# Nanobody variants against an F5/8 type C domain-containing protein

The starting design is a 123-residue nanobody that sits mainly against loops of its target, an F5/8 type C domain-containing protein from Eumalacostraca.

Target sequence: MLSISMMTSLIPSSECRVSSVLQRNVKEVGKQFMFDNNPSTCWNSDQGSPQWVAFKWTEKVIPISILATFQREFLLLQGGFCGGRDTAIQVWNDDTEKWAELCPWYLEDSGSEQQLLLPAGVLTSRLRLFFPSSTDFFGRIIMYKLEVSGSKS

Starting design: EVQLVESGGGVVQPGGSLRLSCAASGFTASKYNFYWYRQAAGIERELIASIVVTDFHSHVDSVKGRFTISRDNSENTMYLQMNSLRAEDTGLYYCAALPADAKGHPGDLPIYWGQGTLVTVSS

Predicted starting complex, target first:
Amino acid sequence: MLSISMMTSLIPSSECRVSSVLQRNVKEVGKQFMFDNNPSTCWNSDQGSPQWVAFKWTEKVIPISILATFQREFLLLQGGFCGGRDTAIQVWNDDTEKWAELCPWYLEDSGSEQQLLLPAGVLTSRLRLFFPSSTDFFGRIIMYKLEVSGSKS
Amino acid sequence: EVQLVESGGGVVQPGGSLRLSCAASGFTASKYNFYWYRQAAGIERELIASIVVTDFHSHVDSVKGRFTISRDNSENTMYLQMNSLRAEDTGLYYCAALPADAKGHPGDLPIYWGQGTLVTVSS
Repeated sequence: MLSISMMTSLIPSSECRVSSVLQRNVKEVGKQFMFDNNPSTCWNSDQGSPQWVAFKWTEKVIPISILATFQREFLLLQGGFCGGRDTAIQVWNDDTEKWAELCPWYLEDSGSEQQLLLPAGVLTSRLRLFFPSSTDFFGRIIMYKLEVSGSKS
Repeated sequence: EVQLVESGGGVVQPGGSLRLSCAASGFTASKYNFYWYRQAAGIERELIASIVVTDFHSHVDSVKGRFTISRDNSENTMYLQMNSLRAEDTGLYYCAALPADAKGHPGDLPIYWGQGTLVTVSS
């Protein structure tokens, strides 16, 4: 029986991967630091574009919302480490074996928690936050917290 | 008025195939996401397949590879091709529609339902 009415964190049941980690230093700034509820730890991507965070579930889920907290701008750098305004949420299409665009996320270059409500009723086993650019000139993404909530199938 | 009418149900042998149709009227199908649900006796209605306006589609694991959801916007009609049918596929099959621009939890949104079409898989 599918219960679409129960909203819960989809993070514990997921497998997460990221595009890169700053100087491959997974011990200090790896993907796990987006999920430890510690505001002093974060995932730091390496330089370059694009960057991404991807989730995979063994059974289909219906994602409903995403919450994220990025590193805000530094005065001398004139920008933070947030995804650019071309950020998109993607889902995996099993038939074409390609990522399909689900919706845009028009992020603010801010250290505040930001929320996106997703299109309703989309069943998927793979979800990706895709950052073609960053507010950082060198393309880096720094994320202190990432939550994906929704319903299990 | 907005209506969804399922058809194509019937009695079929195990291993057989059926093609269900869901004809939409009173709205433009290209602006809606469509779903197939099924309800076996004694259990709640379960989602089995979805197709969104960009034609991205997905199926629950129990029917993946056997069932294929599709649609033809020029005919305002959605389909479910069911192959390799099993006894546990017996039930009432409903189509449903939700505006493609709806966001958030589906339970808080108006969902349009058809009346259902019965599929019986038996020898």

Residues are numbered sequentially along each chain, not by an antibody scheme. In the binder's CDR1, Tyr35 hydrogen-bonds to the backbone of target Gly121. In CDR2, Phe56 rests against target Val91, Trp92, Asn93 and Val122, while its neighbours bond to target Lys60, Asp95 and Leu123. CDR3 pairs its backbone with target Leu118 and Ala120, and framework Lys64 forms a salt bridge with target Asp94.

All structures and effects on binding here are computed, not measured. Each round makes replacements in the best design so far and is judged against it.

Round 1. Which direction does binding move with His59Tyr and Gly104Lys together? Prediction: Sharply downward. His59 in CDR2 and Gly104 in CDR3 use their backbones to bond to target Lys60 and Leu118, respectively. The variant has no reliable pose, and neither replacement can be blamed alone.

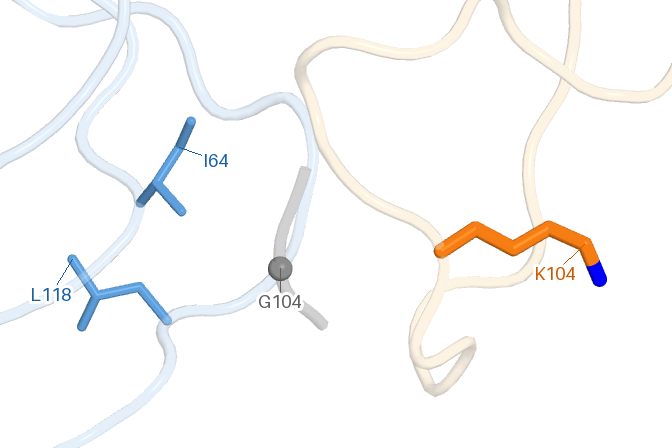
Gly104Lys overlaid on the earlier pose, with the old residue gray, the new side chain orange, and target Ile64 and Leu118 blue. Only one of the repeated predictions is pictured each time, with dashes for its possible hydrogen bonds; the discussion ignores those that don't recur across predictions.

Round 2. Pro106Asn: keep or toss, binding-wise? Prediction: Toss; binding worsens greatly. Pro106 in CDR3 only grazes target Ile4, Ala120 and Gly121, yet the variant cannot be placed with confidence. Proline's rigid ring may help shape the loop.

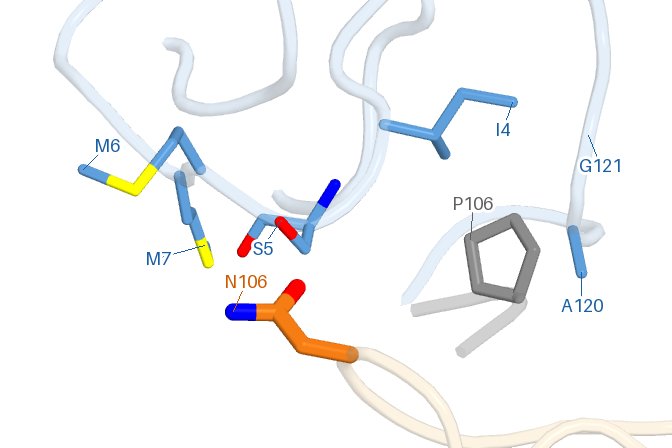
Pro106Asn overlaid on the earlier pose, near target Ile4, Ala120 and Gly121.

Round 3. Suppose His105Arg enters the binder. What happens to binding? Prediction: Probably little change. His105 in CDR3 bonds to the backbone of target Ile4 and Ser5 and lies against both, as well as target Ile64. Arginine retains only the Ile64 contact, suggesting that those bonds add little. The starting design stays.

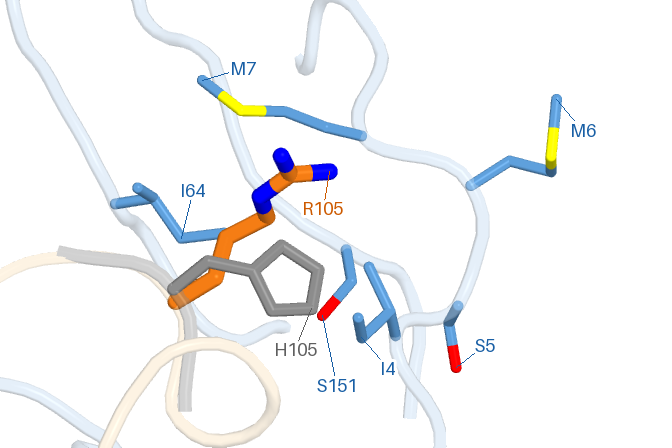
His105Arg with target Ile4, Ser5 and Ile64.

Round 4. Does the Tyr35Gly variant hold the target more tightly? Prediction: Seemingly not; its grip loosens greatly. Glycine removes the CDR1 side chain that both covers target Gly121 and bonds to its backbone, and no dependable pose emerges.

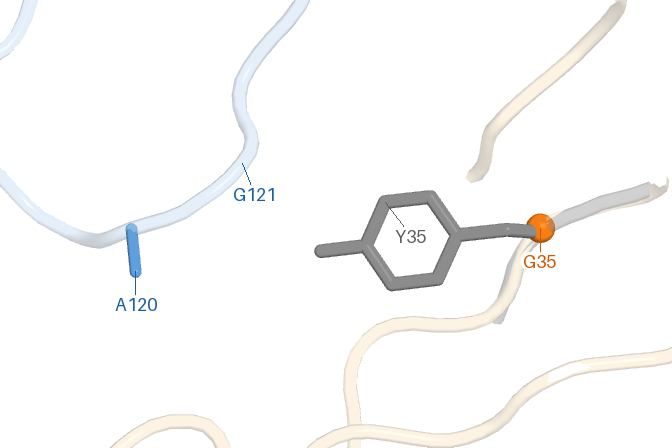
Tyr35Gly overlaid on the earlier pose, beside target Ala120 and Gly121.

Round 5. Tighter or looser binding after Pro106Gly? Prediction: Looser. Proline's light contacts again give way to an uncertain pose. Glycine and asparagine both allow more backbone freedom, which fits a role for proline in bracing CDR3.

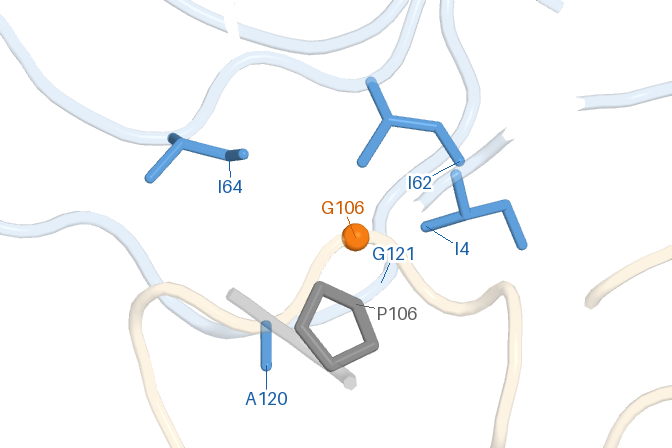
Pro106Gly overlaid on the earlier pose, near target Ile4, Ile64, Ala120 and Gly121.

Round 6. Which direction does binding move with Val52Leu? Prediction: Strongly upward. Valine in CDR2 scarcely reaches target Val122, whereas leucine, one carbon longer, settles against it and probably fills a hydrophobic gap. Binder Asp61 also gains a hydrogen bond to the backbone of target Lys60. This becomes the best design so far.

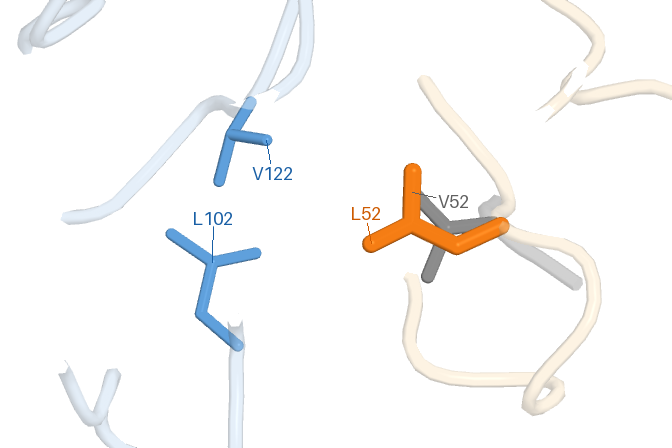
Val52Leu with target Leu102 and Val122.

Round 7. Leu52Ser: keep or toss? Prediction: Toss; binding is much weaker. Small, polar serine is a poor substitute for leucine against the nonpolar target Val122, and the binder's placement becomes uncertain.

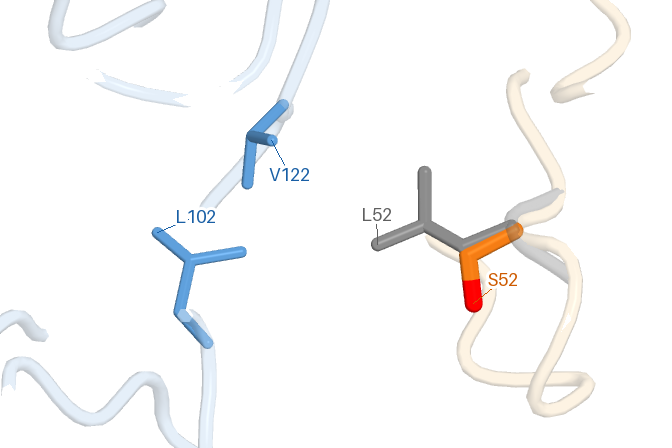
Leu52Ser overlaid on the earlier pose, beside target Leu102 and Val122.

Round 8. Suppose Leu98Tyr is introduced. What happens to binding? Prediction: It probably weakens. Tyrosine presses against target Ala120, which this CDR3 leucine only brushes. Despite some added packing elsewhere, binder Ala102 loses its backbone bond to target Ala120, and binder Ser58 and Asp61 lose hydrogen bonds to target Lys60. The larger ring may nudge the interface out of alignment.

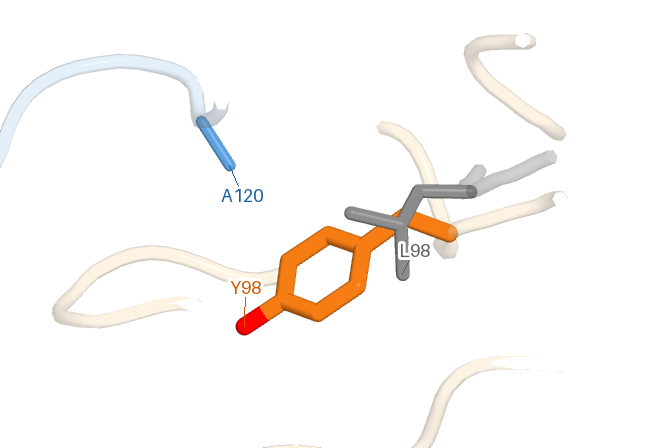
Leu98Tyr with target Ala120.

Round 9. Does the His105Asp variant hold on more tightly? Prediction: Seemingly yes. Histidine here touches target Ser5 and Ile64, while aspartate keeps only Ile64, as arginine does. The contacts do not explain the gain. Asp105 is carried forward alongside Leu52.

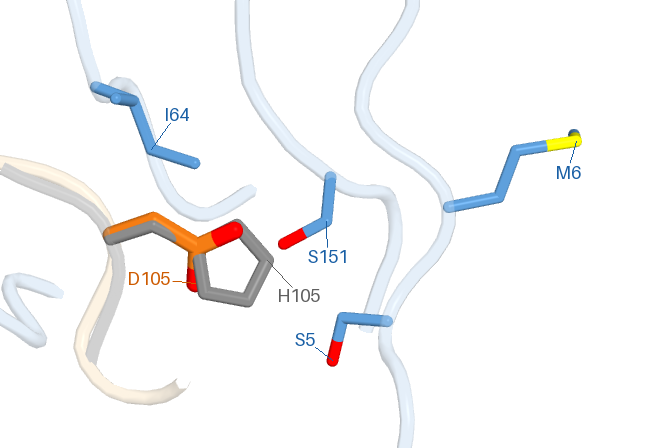
His105Asp with target Ser5 and Ile64.

Round 10. Tighter or looser after His57Gln with Leu98Ile? Prediction: Tighter. In CDR2, histidine's hydrogen bond to target Asp95 becomes a faint touch from glutamine. In CDR3, isoleucine skims target Ala120 much as leucine does. Binder Lys103 gains contact with target Pro119, while binder Ala102 loses its backbone bond to target Ala120. CDR3 may settle differently, but the credit cannot be divided. Both replacements are carried forward.

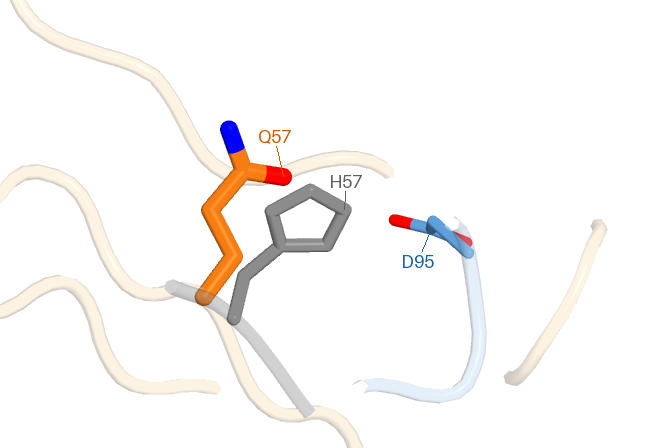
His57Gln with target Asp95.

Round 11. Which way does binding move with Lys103Met? Prediction: Steeply downward. Lys103 in CDR3 lies along target Leu117, Leu118 and Pro119, and with methionine there is no trustworthy pose. Since methionine also offers a long nonpolar chain, lysine's charged tip may matter, although no salt bridge appears.

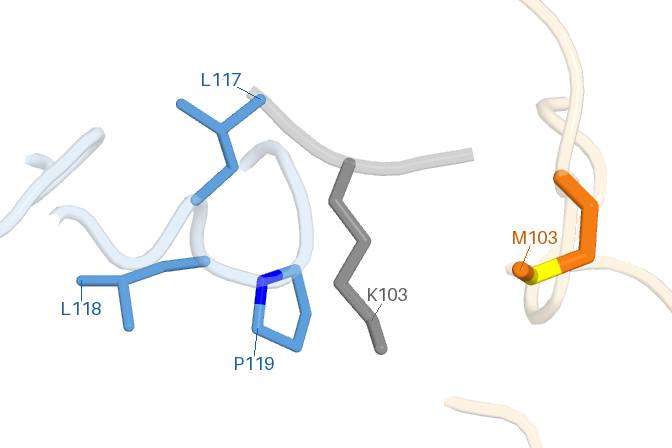
Lys103Met overlaid on the earlier pose, beside target Leu117, Leu118 and Pro119.

Round 12. Leu52Ala: keep or toss? Prediction: Toss; binding falls sharply, and the pose is unresolved. Alanine is nonpolar but presumably too short to reach target Val122 as leucine does. Taken with valine and serine, it suggests that this position needs hydrophobic reach.

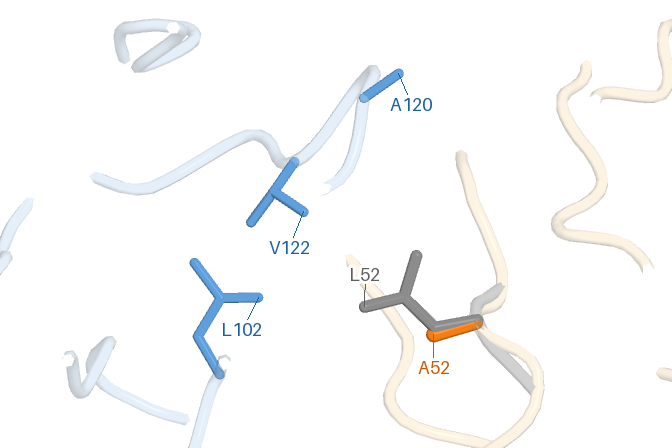
Leu52Ala overlaid on the earlier pose, near target Leu102, Ala120 and Val122.

Round 13. Suppose the binder carries Ser58Phe. What happens to binding? Prediction: It likely weakens a great deal. Ser58 in CDR2 nestles against target Leu123 and bonds to its backbone. Phenylalanine lacks the hydroxyl and probably crowds the site; no convincing pose results.

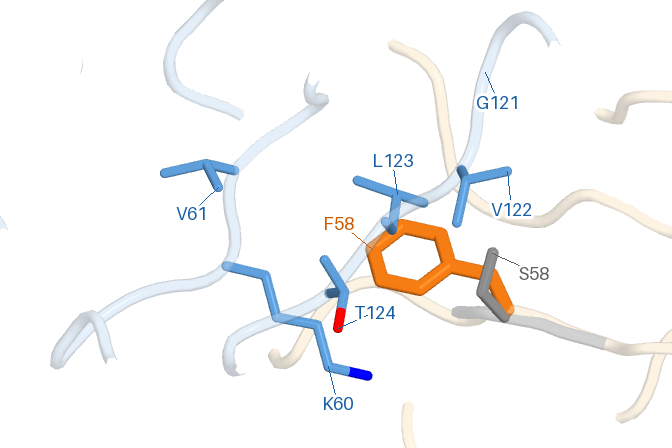
Ser58Phe overlaid on the earlier pose, near target Lys60, Val122 and Leu123.

Round 14. Does a variant with His59Tyr and Gly104Leu hold on more tightly? Prediction: Seemingly not; its grip loosens. Tyr59 preserves the backbone bond to target Lys60, but Leu104 loses glycine's bond to target Leu118 and only grazes target Leu117. Binder Lys103 also loses its packing. New contacts, including a salt bridge from binder Asp61 to target Lys60, do not compensate. Position 104 looks responsible, though this pair cannot establish that.

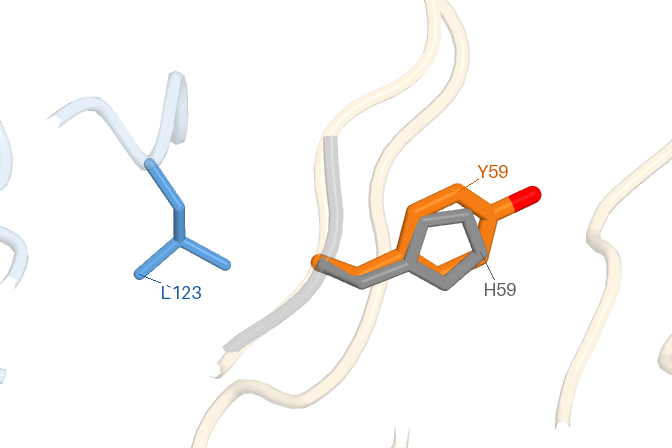
His59Tyr with target Leu123.

Round 15. Tighter or looser after Tyr35Leu? Prediction: Much looser. In the best design so far, Tyr35 covers target Ala120 and Gly121 and bonds to the Ala120 backbone. Leucine keeps only the Gly121 contact. Although binder Ala102 regains its bond to target Ala120, a nonpolar chain seems unable to stand in for the ring and hydroxyl.

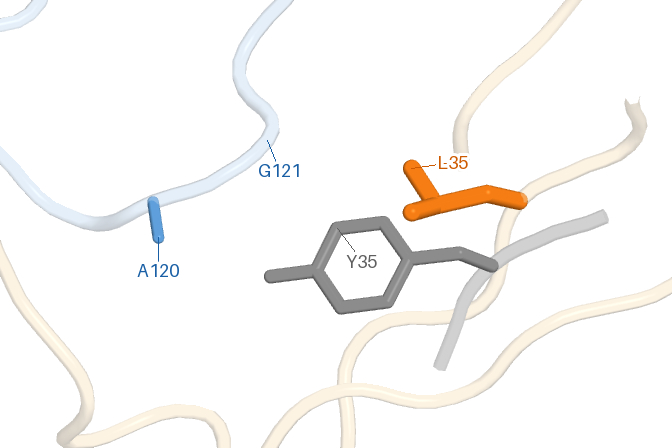
Tyr35Leu with target Ala120 and Gly121.

Round 16. Which direction does binding move with Gly104Val? Prediction: Downward. Valine just brushes target Leu117, and the backbone bond to target Leu118 disappears along with binder Lys103's packing. Binder Pro106 gains contact with target Ile4 and Ile64. This single replacement repeats the losses of round 14, suggesting that a side chain here pries the backbones apart.

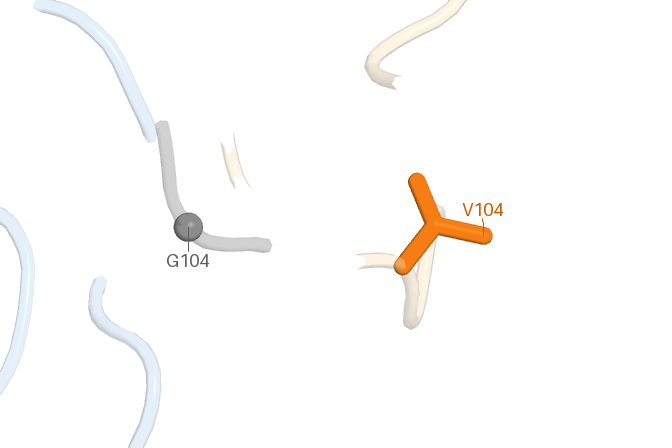
Gly104Val with the earlier binder overlaid on the new pose and no target residue close enough to draw.

Round 17. Tyr35Ser with Gly107Val: keep or toss? Prediction: Toss; binding worsens greatly. Serine gives up tyrosine's hold on target Ala120 and Gly121 and finds no lasting contact. Position 107 in CDR3 trades a light touch on target Ile4 for one on target Leu2. The other Tyr35 variants make the missing tyrosine a plausible cause, but valine may contribute.

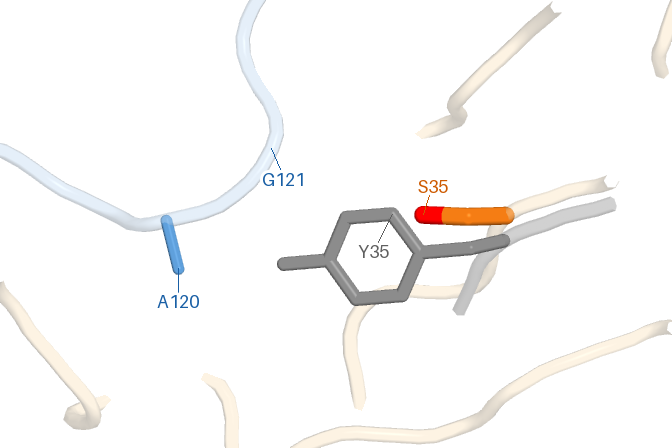
Tyr35Ser with target Ala120 and Gly121.

The best design overall comes from round 10 and carries Val52Leu, His57Gln, Leu98Ile and His105Asp. It has a confidently modelled interface and is predicted to bind far better than the start.

Final design: EVQLVESGGGVVQPGGSLRLSCAASGFTASKYNFYWYRQAAGIERELIASILVTDFQSHVDSVKGRFTISRDNSENTMYLQMNSLRAEDTGLYYCAAIPADAKGDPGDLPIYWGQGTLVTVSS

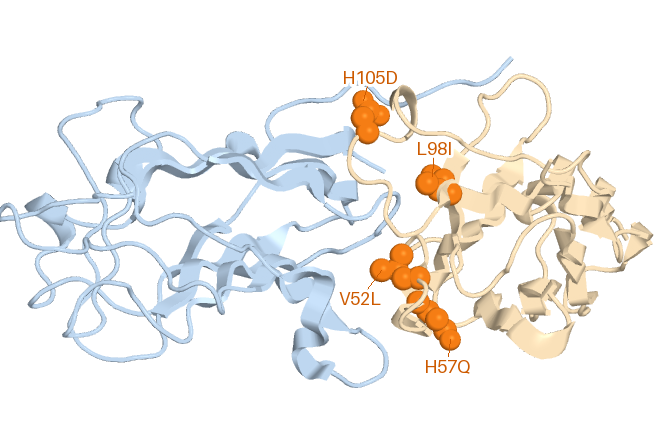
The final complex, with the target pale blue, the binder pale orange, and side chains that differ from the start as orange spheres.

The predictions favor a binder that fits closely along the target stretch from Leu117 to Leu123. On the binder, that means tyrosine at 35 for packing and a hydrogen bond, leucine at 52 for hydrophobic reach, and a small hydrogen-bonding serine at 58. CDR3 does best with lysine at 103, glycine at 104 for backbone pairing, and proline at 106, probably for stiffness. Asp105 is favored for unclear reasons, and Gln57 and Ile98 are supported only as a pair. The predictions argue against shrinking positions 35 or 52, adding bulk at 58, 98 or 104, placing methionine at 103, or loosening the backbone at 106.